Q: How does this 72-residue minibinder sit on its target, a universal stress protein from Gammaproteobacteria?

Target: MYDSILVAVDGSEEGKKALKLACTLARQENAQLHILHVPEPLYYPTTMVWGIGPVMPMYDDRSELEAAAKKIIEGAAAHARELGIEKVQAEVIQGDPARTIMTQAETLNVDTIVMGSRGLGNLSGFIMGSVSHKVSNSAKCGVIVVR

Starting design: SNKEKEVKELEEIIEEIEEVYLSLIRKVIKLMYENEGNKKKLKEYSELIYFLYDIYYYYKSKIQDRIDEIQQ

This is the structural model for those sequences.
């Protein structure tokens, strides 16, 4: 049973799939949807904003990082509302990705985390990304990892 | 204390890993600037940056877990 869902989004296609699944579950269960984006300053250079290809990296321009984060979270919230989700909260919280996701899930008392699986450059096609791996192994609630 | 010394040593290793990662990222970013307008190369380099970040984050996270265990 899903009462409160946290979905972590990062502007990637896997994150978009995670959002779609989270919205589907939230609508079916009339659950609260929390959308979280955790910008990583050390991963400046390339943000795939939905519908937009790779952005030329500006590693010395923090305004580009903030603009990308805003596009990601506003795009995610708009998408959820287009799908008819009524109970939507969306936040950007800078910090360590896995720790911030897990801390926010506990603070909000969500029962489920949904997130994309990002492989290690897809070297084998089966490697879960380090953030999703950490969340899956350490979260105290259910975790759904979307490929 | 012995715990404080161990934590400091682990934090220094995280700093070293971060420095290596940033050095590699700067090289890849330079390549992206040199290939501005080449969408295929820019996509390949952005995937490389993600790969490098993922390796960095994996190892930093494991060391941080050890620090947290010591400080419990």
């Amino acid at each position: 049973m899903y009462d409160s869902i946290l979905v972590a989004v990062d502007g990637s296609e896997e994150g978009k799939k995670a959002l779609k699944l989270a919205c589907t579950l939230a609508r079916q269960e009339n659950a609260q949807l929390h959308i979280l984006h955790v910008p990583e300053p050390l991963y400046y250079p390339t943000t795939m904003v939905w519908g937009i290809g790779p952005v030329m990296p500006m590693y010395d321009d923090r305004s580009e990082l903030e603009a990308a984060a805003k596009k990601i979270i506003e795009g995610a919230a708009a998408h959820a509302r287009e799908l008819g989700i009524e109970k939507v909260q969306a936040e950007v919280i800078q910090g360590d990705p896995a720790r911030t996701i897990m801390t926010q899930a506990e603070t909000l008392n969500v029962d489920t985390i949904v997130m994309g699986s990002r492989g290690l450059g897809n070297l084998s096609g089966f490697i879960m990304g380090s953030v999703s791996h950490k969340v899956s192994n350490s979260a105290k609630c259910g975790v759904i990892v979307v490929r | 204390s012995n715990k404080e010394k161990e934590v400091k040593e682990l934090e220094e290793i995280i700093e070293e890993i971060e420095e290596v990662y940033l050095s590699l990222i700067r090289k890849v970013i330079k390549l992206m600037y040199e290939n501005e307008g080449n969408k295929k190369k820019l996509k390949e380099y952005s995937e490389l940056i993600y790969f490098l970040y993922d390796i960095y984050y994996y190892y930093k996270s494991k060391i941080q877990d050890r620090i947290d265990e010591i400080q419990q």

A: All structures and outcomes here are computed, not measured. Binder helix 1 lies against target loop residues, including Leu42. On helix 2, Asp54 hydrogen-bonds to target Ser130, Tyr57 rests against target Pro97 and Val131, and charged side chains pair with target Asp96, Arg99 and Lys134.

Q: What does I25A do in helix 1?

A: It gives a predicted gain and becomes the parent sequence, on which further mutations are built. Neither side chain steadily touches the target, so contacts don't explain the result.

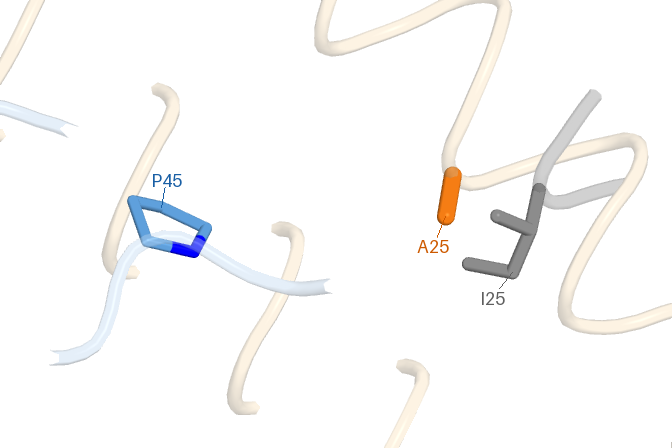
I25A near target Pro45, with the old side chain gray, the new one orange and the target blue. Here and below, any dashes link polar atoms that lie close in one sampled model; the discussion ignores those that don't recur across predictions.

Q: And D65A, in helix 2?

A: A predicted loss, so Asp65 stays. Alanine cannot form its salt bridges to target Arg99 and Lys134, which may be why the binder's placement becomes uncertain.

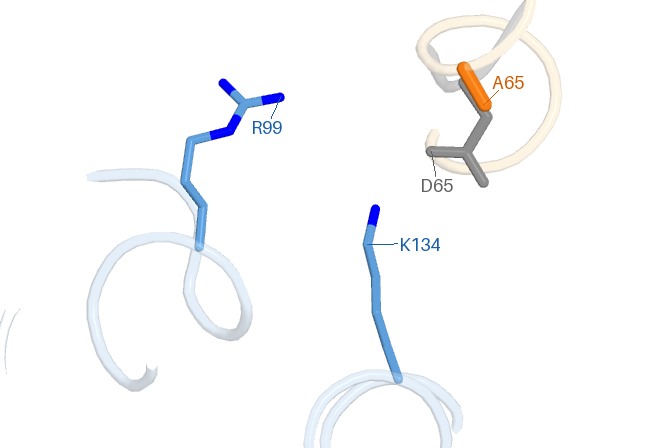
D65A with target Arg99 and Lys134.

Q: What about Y33K+F51V, one in each helix?

A: The pair brings a predicted gain and is carried forward. Lys33 gives up tyrosine's packing against target Met56 and Met58, while Val51 touches target Leu123 as well as Leu120. A compact hydrophobic group may suit those leucines, but neither mutation is tested alone.

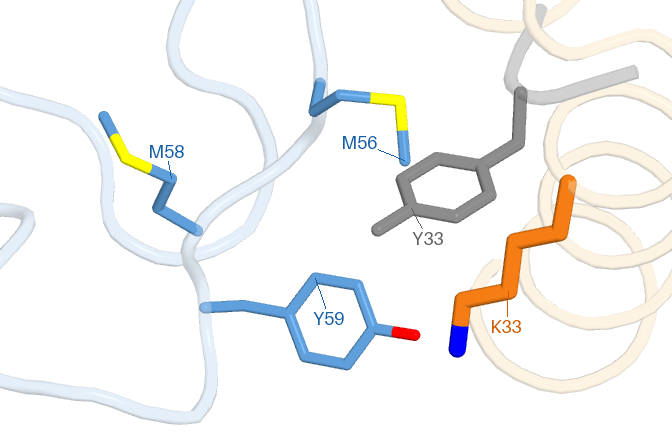
Y33K with target Met56, Met58 and Tyr59.

Q: How does L22Y+Y50D+K60H fare?

A: The predicted loss is large, and the parent sequence stands. The binder shifts, and Tyr22 adds contact with target Met58. Asp50 trades packing on target Tyr43, Arg118 and Leu120 for a hydrogen bond and a salt bridge, while His60 loses the bridge to target Asp96. Any of these could contribute.

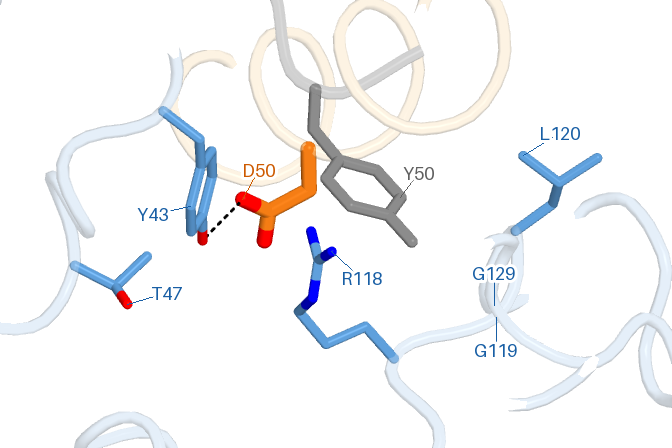
Y50D with target Tyr43, Arg118 and Leu120.

Q: What happens with Y57R in helix 2?

A: It is dropped after a large predicted loss. Arginine pairs with target Glu40 but abandons tyrosine's packing on Pro97 and hydrogen bonds to Asp96 and the Ala98 backbone. This partly nonpolar patch seems to prefer a ring to a flexible, charged chain.

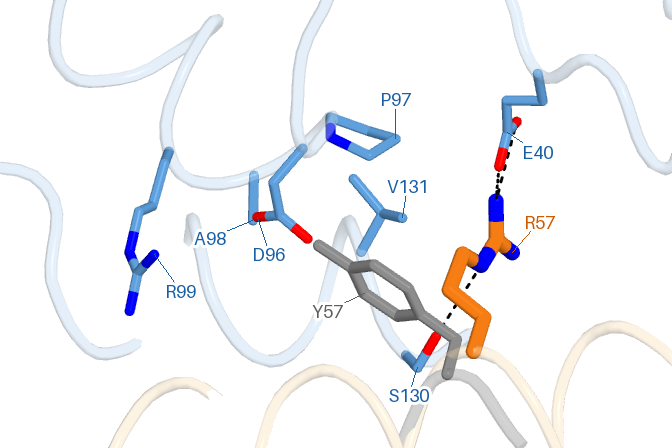
Y57R with target Glu40, Asp96, Pro97 and Val131.

Q: And Y21K, in helix 1?

A: This round also ends in a large predicted loss, so Tyr21 remains. It lies against target Leu42 and hydrogen-bonds to its backbone, probably steadying helix 1. With lysine, no reliable arrangement emerges.

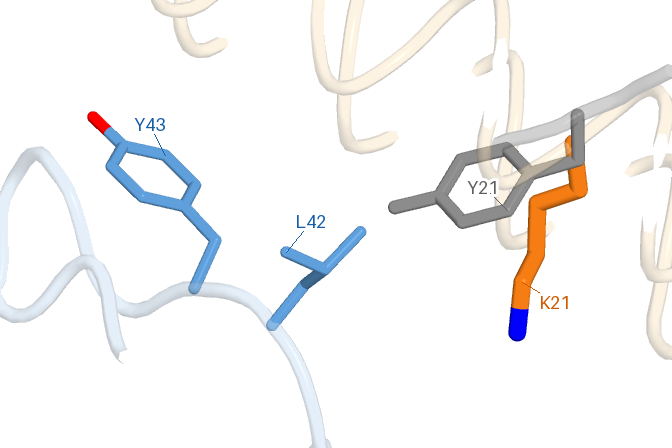
Y21K beside target Leu42 and Tyr43.

Q: What comes of D54L+Y57F?

A: A large predicted loss, and neither is kept. Leucine cannot make aspartate's side-chain hydrogen bonds to target Ser130, and phenylalanine lacks tyrosine's hydrogen-bonding hydroxyl. The complex becomes uncertain, and the two effects cannot be separated.

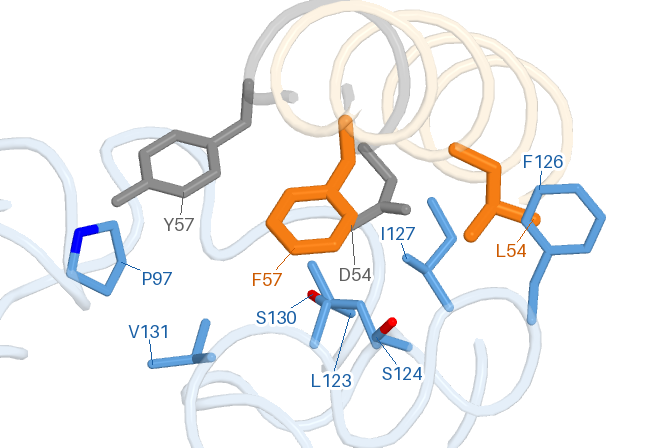
D54L+Y57F with target Pro97, Ser130 and Val131.

Q: How about E18K+Y53K+Q64L?

A: Together they make a predicted gain and enter the parent sequence. Lys53 replaces tyrosine's packing and hydrogen bond with a salt bridge to target Glu40. Leu64 settles against target Asp96 and Arg99, where glutamine only grazed Arg99. Position 18 leaves target Leu42 and just brushes Pro41. The binder shifts, taking Tyr21 off target Leu42 and pairing Arg26 with target Asp60. This round cannot single out a cause.

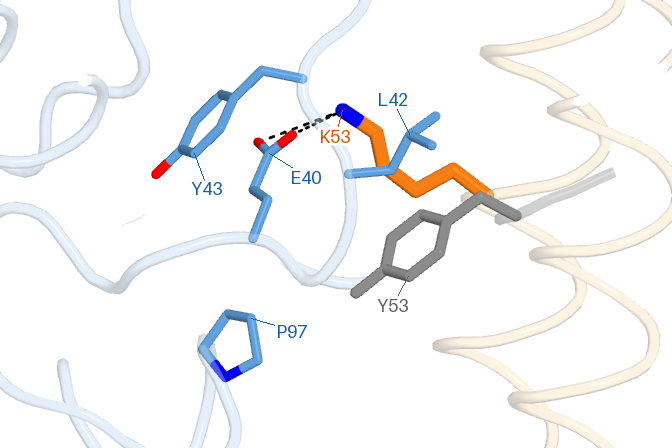
Y53K with target Glu40, Leu42 and Tyr43.

Q: What does V51N+D54N+D68I do along helix 2?

A: It produces a large predicted loss and is discarded. The binder has no dependable placement. Val51 had little contact to lose, so likelier causes are altered hydrogen bonding to target Ser130 or removal of Asp68's salt bridge to target Arg99.

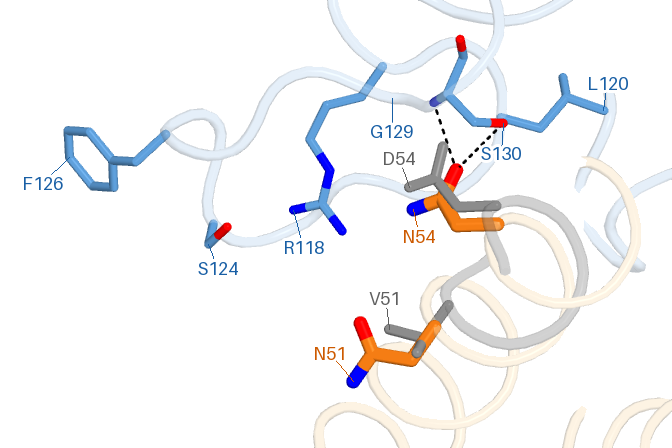
V51N+D54N with target Ser124, Gly129 and Ser130.

Q: And L64G?

A: The parent sequence keeps leucine, as glycine brings a large predicted loss. No side chain remains to cover target Asp96 and Arg99, and the docking becomes uncertain. Glycine may also loosen the helix.

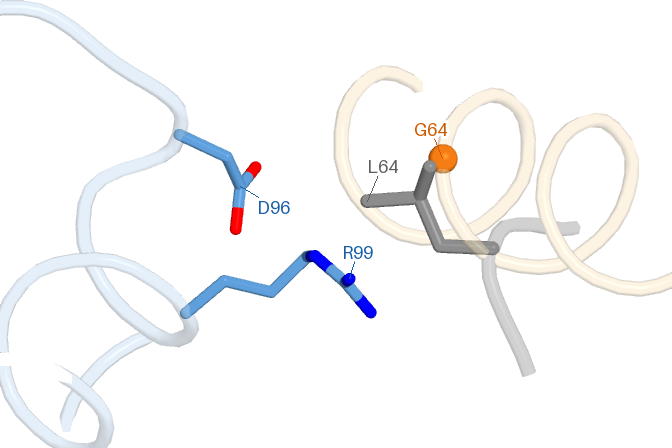
L64G with target Asp96 and Arg99.

Q: How does L42Q+K60S+K62E turn out in helix 2?

A: As a predicted gain, with all three retained. Glu62 makes a new salt bridge to target Lys134, where lysine offered a like charge. Ser60 holds target Asp96 through a hydrogen bond instead of a salt bridge, and binder position 42 has no lasting contact either way. Better charge matching is plausible, though not isolated.

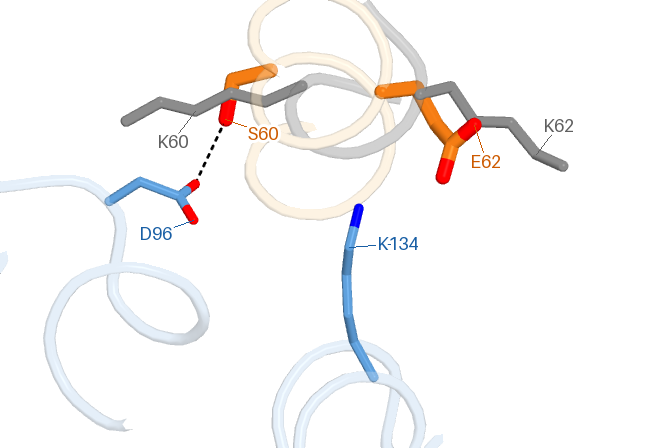
K60S+K62E with target Asp96 and Lys134.

Q: What if K53Y restores the original tyrosine?

A: A loss is predicted, so Lys53 stays. Tyrosine recovers its packing on target Glu40, Leu42 and Tyr43 and the binder shifts, but the Glu40 salt bridge becomes a hydrogen bond. The charge pair, or the placement it supports, appears more valuable.

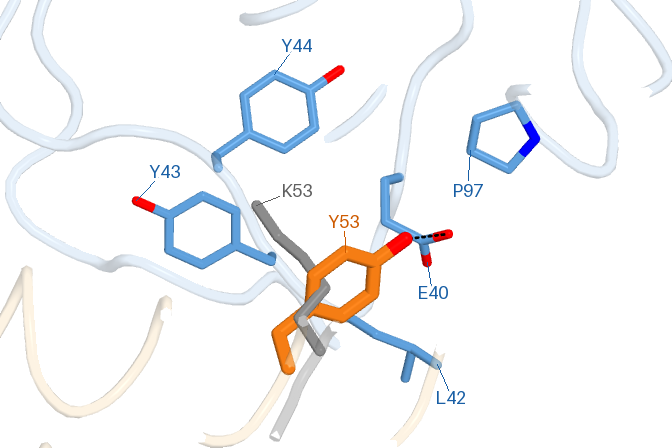
K53Y with target Glu40, Leu42 and Tyr43.

Q: What about S60N?

A: It joins the parent sequence with a predicted gain. Asparagine hydrogen-bonds to target Asp96 just as serine did, but neighboring binder Ser61 adds hydrogen bonds to target Asp96 and Lys134. The benefit may therefore be indirect.

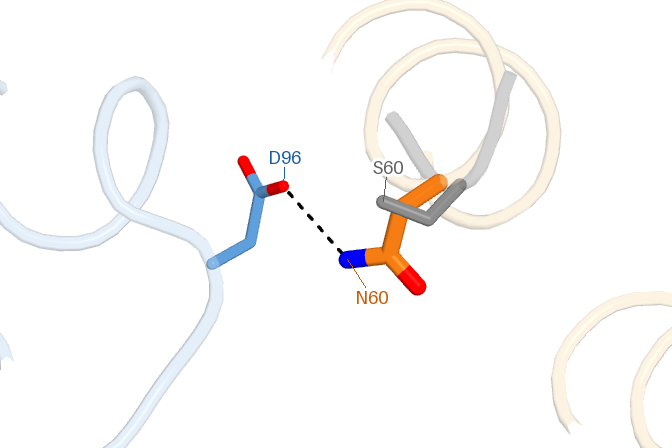
S60N beside target Asp96.

Q: And I17L+I29F+E62Q?

A: That set shows a predicted loss and is left behind. Gln62 forfeits the salt bridge to target Lys134, a plausible cost of removing the charge. In helix 1, Phe29 exchanges target Leu42 for Pro45, while position 17 still makes no steady contact. Their separate effects are unknown.

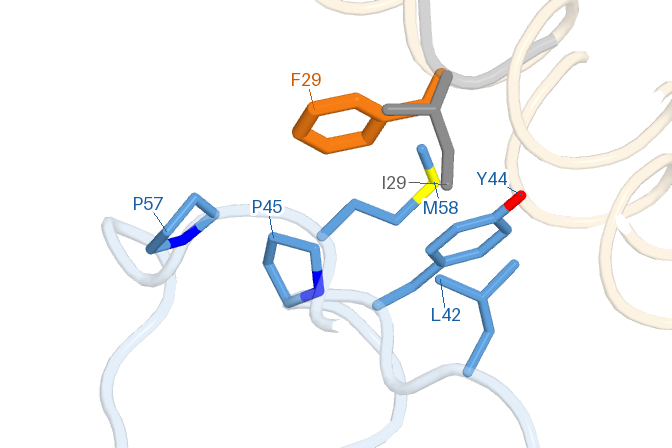
I29F with target Leu42, Tyr44, Pro45 and Met58.

Q: What follows from E47D+K53E+D68G?

A: A large predicted loss, leaving the parent sequence unchanged. The shorter Asp47 loses its salt bridge to target Arg118, and Gly68 loses the one to Arg99. Glu53 picks up target Arg118 but puts negative charge beside Glu40. Lost pairs and repulsion may both count.

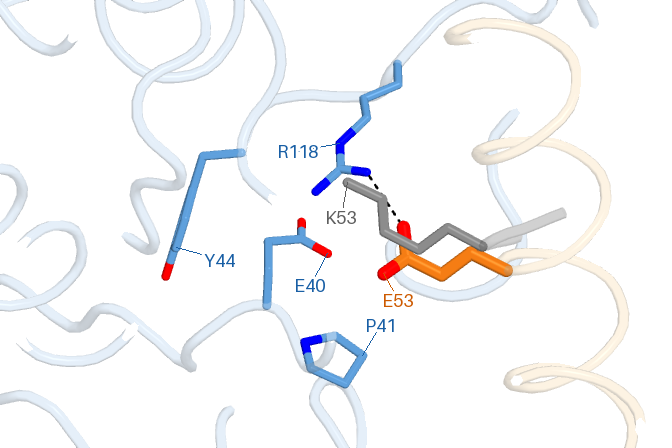
K53E with target Glu40 and Arg118.

Q: How does Y57I fare?

A: Tyr57 is retained, since the mutation gives a predicted loss. Isoleucine still touches target Pro97 and Val131, but binder Glu47, Asp54 and Asn60 each lose a polar contact. The ring may help position helix 2 for those interactions.

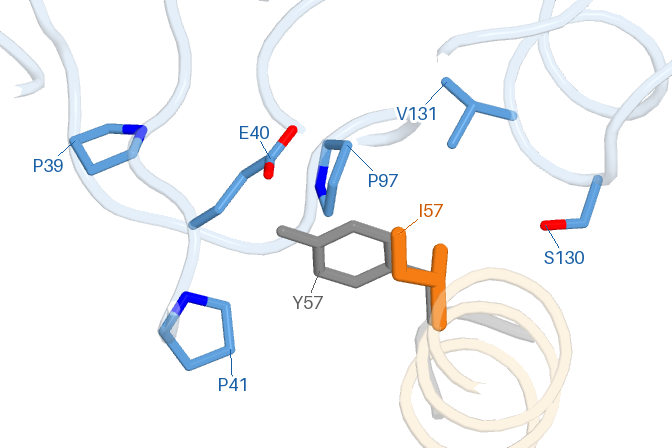
Y57I with target Pro97, Ser130 and Val131.

Q: And L64D?

A: The result is a large predicted loss, and Leu64 stays. Aspartate forms a salt bridge with target Arg99 but sits close to the like-charged Asp96. Leucine packs against both, so an uncharged side chain probably suits this spot better.

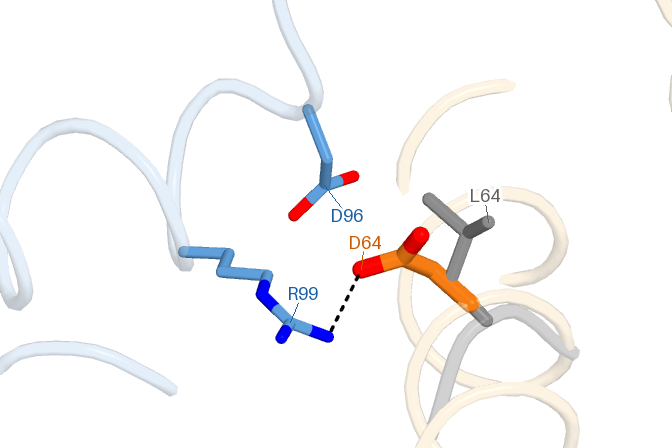
L64D with target Asp96 and Arg99.

Q: Which design comes out best overall?

A: The one carrying E18K+I25A+Y33K+L42Q+F51V+Y53K+K60N+K62E+Q64L, a large predicted gain over the start with a confidently modelled interface.

Final design: SNKEKEVKELEEIIEEIKEVYLSLARKVIKLMKENEGNKKKQKEYSELIYVLKDIYYYYNSEILDRIDEIQQ

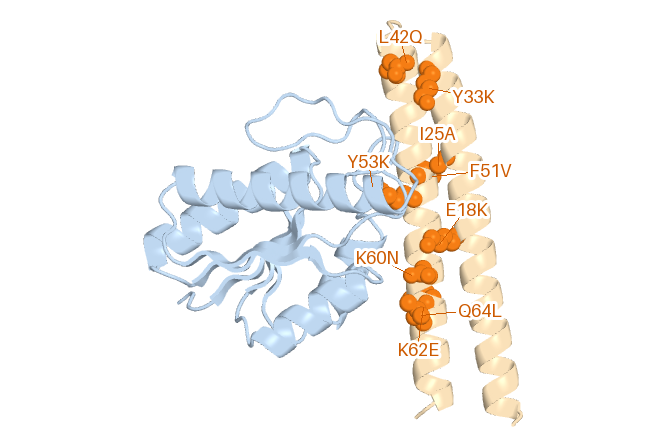
The final complex, with the target pale blue, the binder pale orange and side chains that differ from the start as orange spheres.

Q: What does this target want from a binder?

A: The predictions favor an interface carried mainly by helix 2. At its center, Asp54 hydrogen-bonds to target Ser130, and aromatic Tyr57 covers target Pro97 and Val131. Acidic side chains at binder positions 62, 65 and 68 meet target Arg99 and Lys134, while Lys53 pairs with target Glu40. Around target Asp96, neutral groups are favored: polar Asn60 and Ser61, and hydrophobic Leu64. Binder Glu47 and Tyr50 engage target Arg118, and helix 1 offers Tyr21, Leu22 and Ile29 to the target's loop around Pro41 and Leu42.

Single mutations argue against lysine at binder position 21, tyrosine at 53, arginine or isoleucine at 57, glycine or aspartate at 64, and alanine at 65. The evidence for positions 22, 29, 47, 50, 54, 62 and 68 is weaker, because they change only in combinations. The predictions also disfavor adding a salt bridge where it sacrifices packing or places like charges together.